Scientist: How does a helix grip a surface where greasy side chains lie among polar loops and an exposed aspartate? That is the problem posed by this Peptidase A2 domain-containing protein from Bacteroidota.

The target sequence is: MTSLKLIQLNFSTGGYNLLARVIINGKPALFLVDTGSAQTVLDTDHMQKFVSQTELKRNARKNLAPGSTSVYSYIANIETLEIGSIVIKDYKATAVDLSHINRAFRGMGNPQVDGLLGCDLLRHCKATLKFEERVLELGALVEPTEAAQNAIIE

The starting 73-residue minibinder is: SELEKEYKRAMEEELRDYRDHVEEIVRRYRESGDDSEEGKKKFKEQLAEALFDVSRQLIIIEINYLFAVAQNN

Folding the sequences together gives this model.
């Protein structure tokens, strides 16, 4: 079991949005905790901080951007993802453009985020979000990263 | 595809809701007549929060669509 202290964002309407400090390939990253997101994702522009070379493949499926929305899908292999004391190895992260979130955060005086921490990892880590304490409590039960990704993707 | 149609419909609905929300924020600011620096700052913060709300929803819709497409491969 491990606890991770969270950072509360500035919101004038009283919204509760929390950031988690994680470590990606040995480098610190800031993730928005988002129970509404099915997957954990990295920001397209920020991911080069964590993946040392252009091993990324742009998804060639133009059909992934229907209508007026441009959706680019990159896959990055994250060798080591640390969330508190939990270490996830060989996590395959989808990259999504978070520039508009970060633009809004600048307008509110909030820090920039590198990604969203989604349900796939929150459920795998058996996370409990404690709002009053601003803590993400994690069950450090299972070690294998491949099992975690397979179970979440299924 | 049916997944793609649902995705487009959800995106359009969120963008429409965003436009309506922004129009309401602008309308209230105009009607307030508050030209103070505090009033301008509050107005800008409300617009930034509206942008965050829609941006987060659009990203969630996109992520869930990509996940659903991967499940159907």
């Amino acid at each position: 079991m491990t606890s991770l202290k969270l950072i509360q964002l500035n919101f004038s309407t009283g919204g509760y949005n929390l950031l988690a400090r994680v470590i990606i390939n040995g480098k610190p990253a800031l993730f928005l905790v988002d129970t509404g997101s099915a997957q954990t994702v990295l920001d397209t522009d920020h991911m080069q901080k964590f993946v040392s070379q252009t091993e990324l493949k742009r998804n060639a499926r133009k059909n992934l951007a229907p209508g007026s929305t441009s959706v680019y899908s990159y896959i990055a292999n994250i060798e080591t993802l640390e969330i508190g004391s939990i270490v996830i190895k060989d996590y395959k992260a989808t990259a999504v453009d978070l520039s508009h979130i970060n633009r809004a955060f600048r307008g509110m005086g909030n820090p920039q985020v590198d990604g969203l921490l989604g349900c796939d990892l929150l459920r795998h880590c058996k996370a409990t979000l404690k709002f009053e304490e601003r803590v993400l409590e994690l069950g450090a039960l299972v070690e294998p990263t491949e099992a975690a990704q397979n179970a979440i993707i299924e | 595809s049916e997944l793609e149609k649902e995705y487009k419909r959800a995106m359009e609905e969120e963008l429409r809701d965003y436009r309506d929300h922004v129009e309401e924020i602008v309308r209230r600011y105009r009607e307030s007549g508050d030209d103070s620096e505090e009033g301008k700052k509050k107005f800008k913060e409300q617009l930034a929060e509206a942008l965050f709300d829609v941006s987060r929803q659009l990203i969630i819709i996109e992520i869930n669509y990509l996940f659903a497409v991967a499940q159907n491969n």

Colleague: It has to cover the nonpolar patches without stranding polar groups, here mainly using its second helix. All the structures and binding changes we discuss are computed, with no measurement to confirm them.

Scientist: Take binder Glu4 to Val with Ile63 to Glu. Is that mutant tighter or looser than the start?

Colleague: Looser, by prediction. Position 4, on the first helix, has little contact either way. Ile63, on the second, rests against target Gln39 and Val41, whereas Glu only grazes that area. That loss may matter, though the replacements come together.

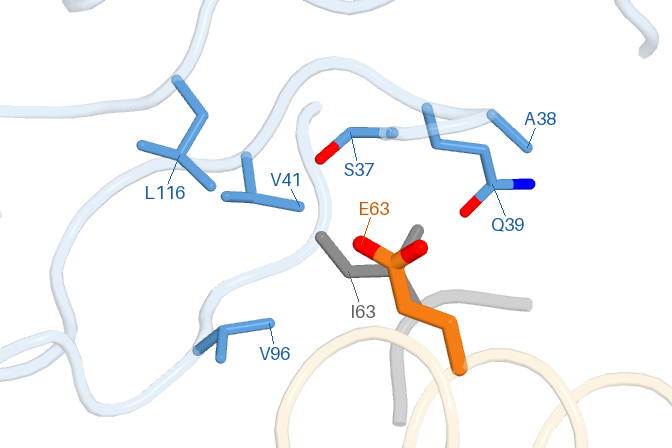
Binder Ile63 to Glu near target Gln39 and Val41, with the old side chain gray, the new one orange and target residues blue. In every panel, a dashed line is a polar contact in that particular model; the discussion ignores those that don't recur across predictions.

Scientist: With Glu45 to Asp and Ile63 to Val, is the complex more or less stable?

Colleague: About equally stable in the model, so the starting design stays. Asp45 settles against target Ser12, which Glu only brushes. Val63 keeps target Gln39 but no longer reaches Val41.

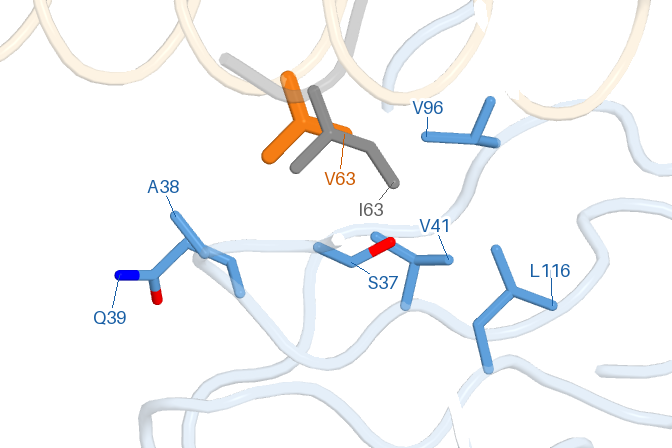
Binder Ile63 to Val near target Gln39 and Val41.

Scientist: Does Ile59 to Arg make binding stronger or weaker?

Colleague: Far weaker, as predicted. Ile59 nestles against target Val96, Leu98 and Ile101. A bulky, charged guanidinium group may fit that greasy patch poorly, but the mutant's position on the target is too uncertain to show why.

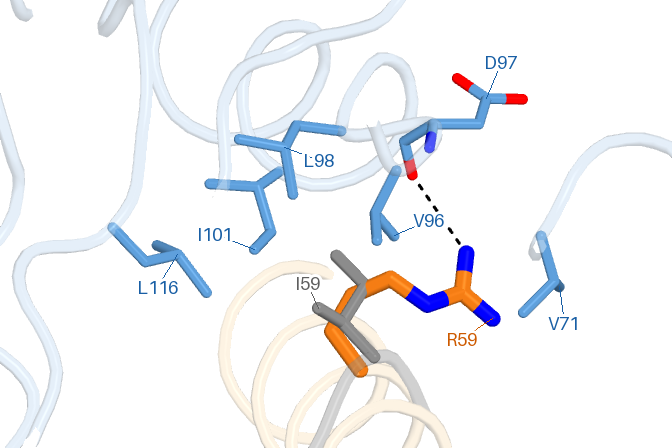
Binder Ile59 to Arg near target Val96, Leu98 and Ile101.

Scientist: Does Ile63 to Glu alone improve affinity?

Colleague: No, predicted affinity drops. Glu still lies against target Val41 but loses Gln39. Putting a carboxylate beside a nonpolar side chain probably costs some hydration without supplying a charged partner.

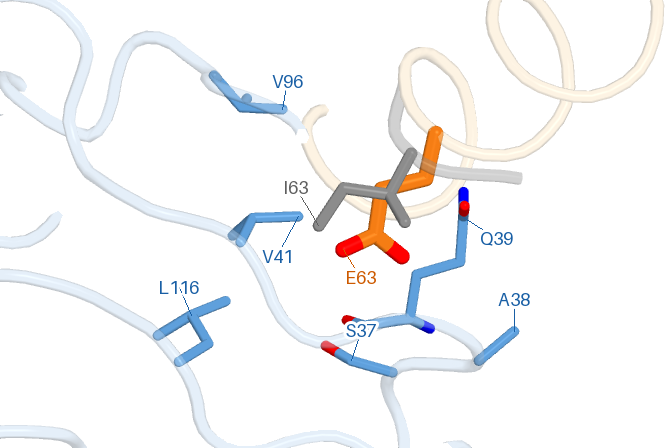
Binder Ile63 to Glu beside target Ser37, Ala38, Gln39 and Val41.

Scientist: True or false: Glu45 to Leu with Ala48 to Tyr would outperform the start.

Colleague: True, by a large predicted margin, making this the best design so far. Leu45 lies against target Ser12 and Met108, where Glu barely reaches the surface. Tyr48 keeps alanine's contact with target Gly107 and adds Met108. Covering more nonpolar surface plausibly outweighs binder Glu49 losing its hydrogen bonds to target Thr13, though neither replacement can take sole credit.

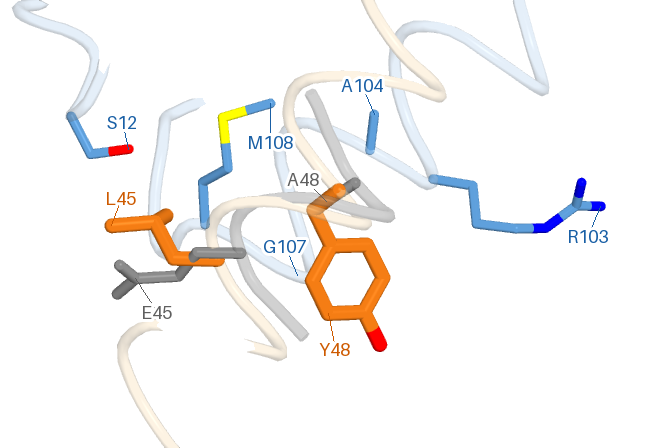
Binder Glu45 to Leu and Ala48 to Tyr near target Ser12, Gly107 and Met108.

Scientist: Is the Leu66 to Asn mutant going to bind worse than that?

Colleague: No, it is predicted to bind better, and becomes the best design so far. Leu66, late in the second helix, touches the target in the starting design but now has no consistent partner. Asn hydrogen-bonds to the backbone of target Ala65, while binder Glu4 and Tyr7 meet target Pro66. The amide may help anchor that stretch.

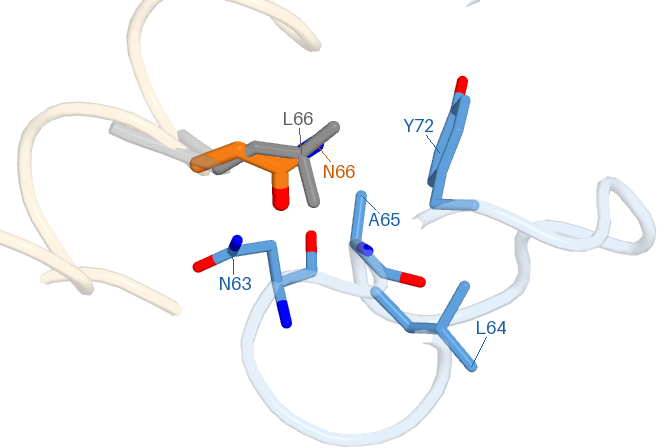
Binder Leu66 to Asn near target Asn63, Leu64 and Ala65.

Scientist: Against the best design so far, is Glu2 to Arg tighter or looser?

Colleague: Neither; predicted affinity matches, so Glu stays. Neither side chain, at the start of the first helix, holds a contact with the target.

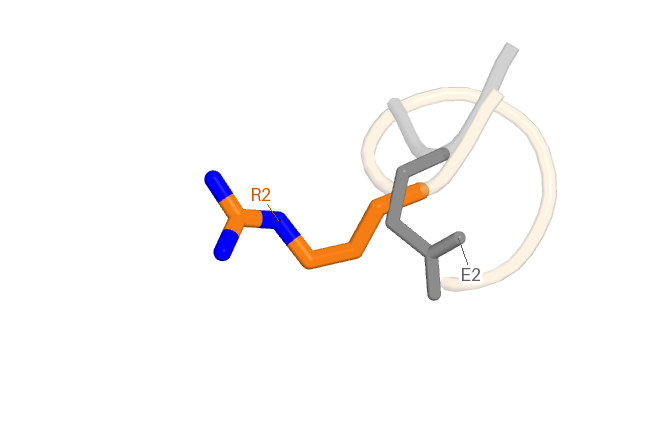
Binder Glu2 to Arg, with no target residue near enough to draw.

Scientist: If Asp53 to Ile and Ser55 to Ala go in, is the complex more or less stable?

Colleague: More stable by calculation, and both carry into the best design so far. Asp53 only skims target Phe11, while Ile sits against the ring. Ala55 keeps serine's contacts with target His100 and Ile101. Both remove polar groups near greasy surface, and alanine favors helices, so either could contribute.

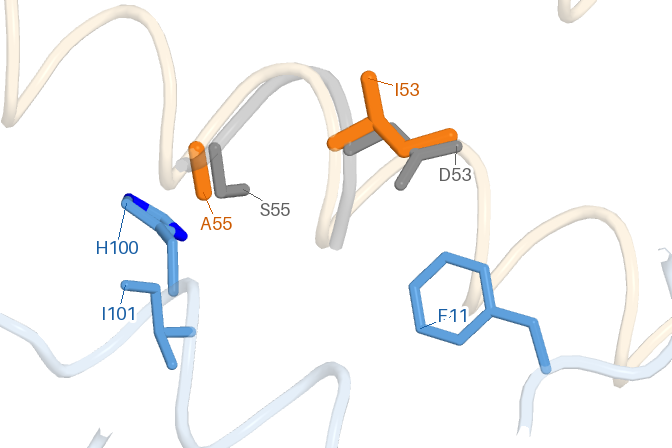
Binder Asp53 to Ile and Ser55 to Ala near target Phe11, His100 and Ile101.

Scientist: Stronger or weaker for Tyr48 to Phe?

Colleague: About equal in the prediction, so Tyr stays. Phe keeps target Gly107 and loses Met108, suggesting that both the hydroxyl and that contact are dispensable.

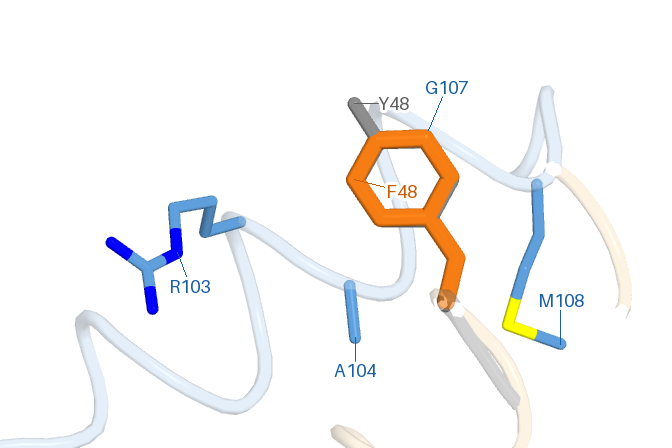
Binder Tyr48 to Phe near target Gly107 and Met108.

Scientist: Does Tyr48 to Glu improve affinity?

Colleague: No, computed affinity falls. Glu keeps target Gly107 and loses Met108, just as Phe does, so those contacts don't explain the difference. A flat ring probably covers the small glycine on the target's helix better than a flexible, charged side chain.

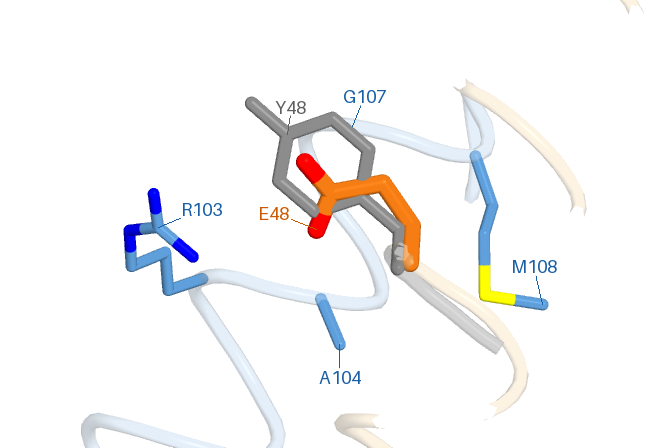
Binder Tyr48 to Glu near target Ala104, Gly107 and Met108.

Scientist: True or false: Ile59 to Val with Glu62 to Leu would beat the best design so far.

Colleague: False, they are predicted to tie, so neither replacement is kept. Val59 preserves the contacts with target Leu98 and Ile101. Leu62 reaches target Leu64, where Glu only brushes Val71, but the added nonpolar contact brings no evident net gain.

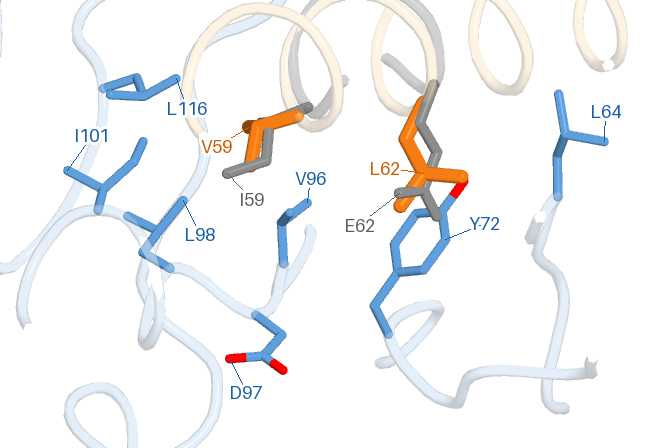
Binder Ile59 to Val and Glu62 to Leu near target Leu64, Leu98 and Ile101.

Scientist: Will Glu4 to Met with Glu49 to Val bind worse?

Colleague: Yes, worse in the model. Position 4 has no lasting contact either way. Glu49 lies along target Phe11 and Met108 and hydrogen-bonds to both the side chain and backbone of Ser12. The shorter Val loses those bonds and hardly reaches the surface, making it the likelier cause.

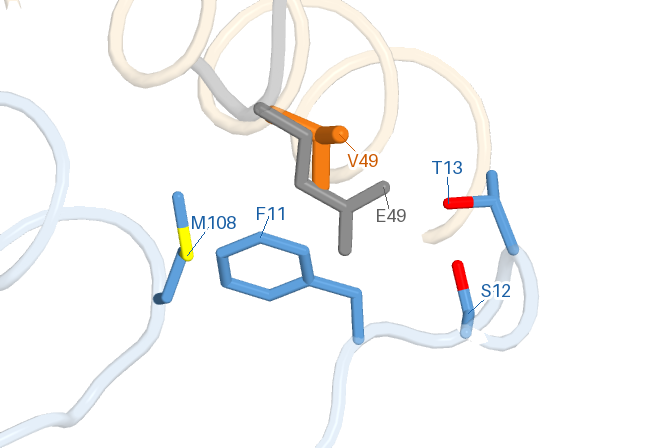
Binder Glu49 to Val near target Phe11, Ser12, Thr13 and Met108.

Scientist: Is Glu23 to Arg tighter or looser?

Colleague: Neither, by prediction, so Glu remains. This first-helix position stays clear of the target with either charge.

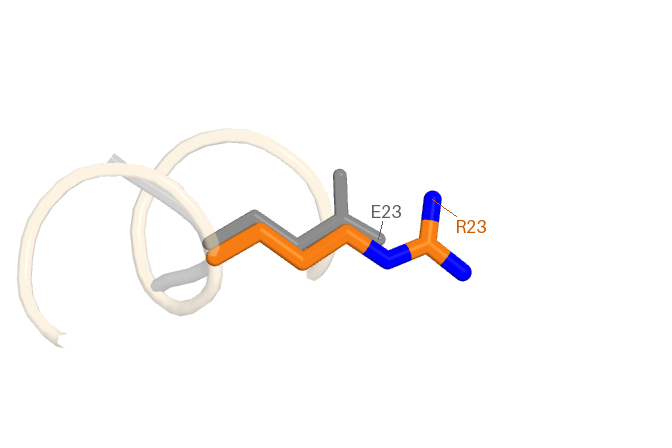
Binder Glu23 to Arg, with no target residue within drawing range.

Scientist: With Arg56 to Lys and Ile59 to Val, is the complex more or less stable?

Colleague: Its computed stability is about the same, and the pair is not adopted. Arg56 forms a salt bridge with target Asp34, while Lys lies against Leu32 instead. Val59 keeps target Leu98 and Ile101 and adds Val96. The salt bridge may be dispensable, or the new contacts may offset its loss.

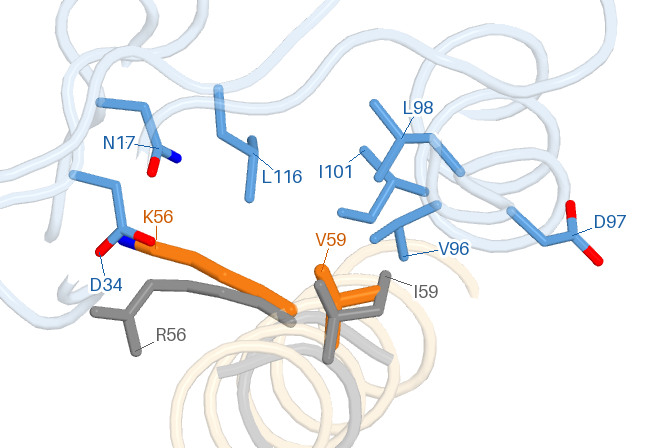
Binder Arg56 to Lys and Ile59 to Val near target Asp34, Val96, Leu98 and Ile101.

Scientist: Stronger or weaker for Phe52 to Val?

Colleague: Weaker, the prediction says. The ring spans target Phe11, Asn17, Leu32, Ile101 and Phe105, whereas Val reaches only the phenylalanines. Binder Ala55 also loses its contacts. Binder Arg56 gains hydrogen bonds nearby, but these apparently cannot make up for an underfilled pocket.

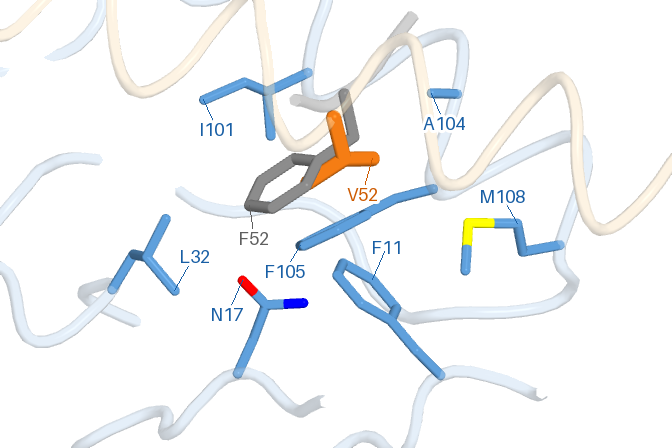
Binder Phe52 to Val among target Phe11, Asn17, Leu32, Ile101 and Phe105.

Scientist: Does Tyr48 to Trp with Ile59 to Lys improve affinity?

Colleague: No, predicted affinity is steady, so neither is kept. Trp48 holds target Gly107 and trades Met108 for Arg103 and Ala104. Lys59 keeps target Leu98 and Ile101 and hydrogen-bonds to the backbone of Asp97. Its carbon chain seems to cover the patch while its amine finds a partner. So this position can accept a positive charge, unlike what Arg suggests, although Trp could be masking a cost.

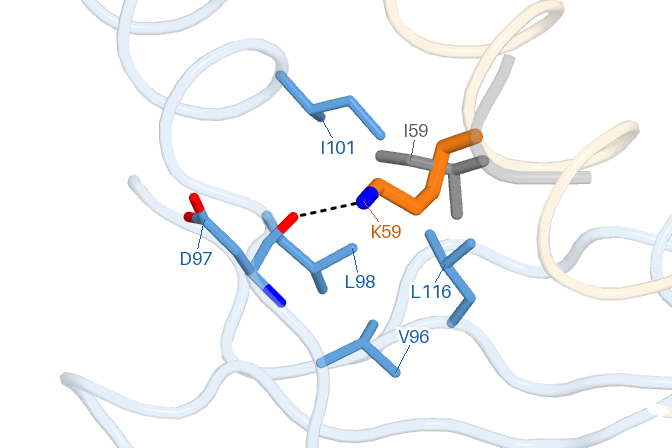
Binder Ile59 to Lys near target Asp97, Leu98 and Ile101.

Scientist: True or false: Lys8 to Met with Glu62 to Leu would outperform the best design so far.

Colleague: False, a tie is predicted. Met8 grazes target Pro66, where Lys has no regular contact. Leu62 skims target Ala65 and Val96 as well as the Val71 that Glu brushes. Such glancing contacts probably bury too little to matter.

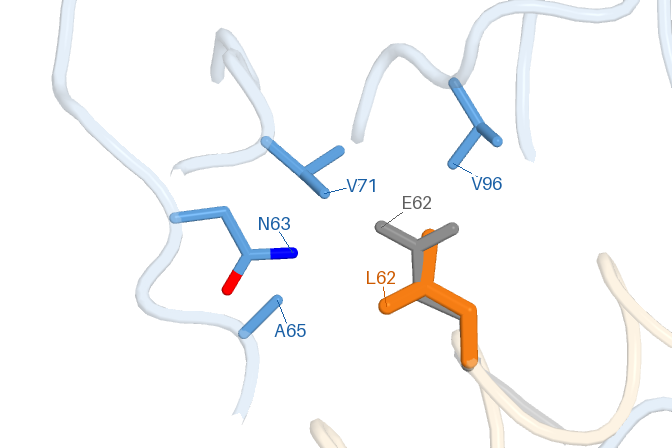
Binder Glu62 to Leu near target Ala65, Val71 and Val96.

Scientist: Which design comes out best overall?

Colleague: The one carrying Glu45 to Leu, Ala48 to Tyr, Asp53 to Ile, Ser55 to Ala and Leu66 to Asn. It is predicted to bind far better than the start, with a confidently modelled interface.

Its sequence is: SELEKEYKRAMEEELRDYRDHVEEIVRRYRESGDDSEEGKKKFKLQLYEALFIVARQLIIIEINYNFAVAQNN

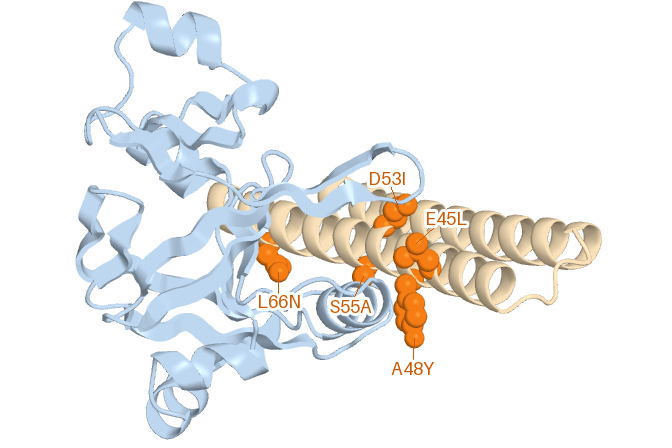
The final complex, with the target pale blue, the binder pale orange and side chains that differ from the start as orange spheres.

Scientist: What does this target want from a binder?

Colleague: The predictions favor a helix with a mostly nonpolar face. Binder Phe52 fills the pocket between target Phe11, Leu32, Ile101 and Phe105. Position 48 suits an aromatic ring over target Gly107, alongside Leu45 on target Met108. Ile53 and Ala55 are favored as a pair, flanking the pocket. Ile or Val suits position 59 against target Leu98 and Ile101, and position 63 by target Gln39.

Polar groups are favored where they find partners, as with binder Glu49 at target Ser12. Asn is preferred to Leu at 66, though its hydrogen bond is not a firm feature of the final model. Binder Arg56 pairs with target Asp34 but appears replaceable, and the first-helix replacements show no predicted benefit. The predictions argue against Glu at 48 or 63, Arg at 59, shrinking Phe52 and, less certainly, giving up the hydrogen bonds of Glu49.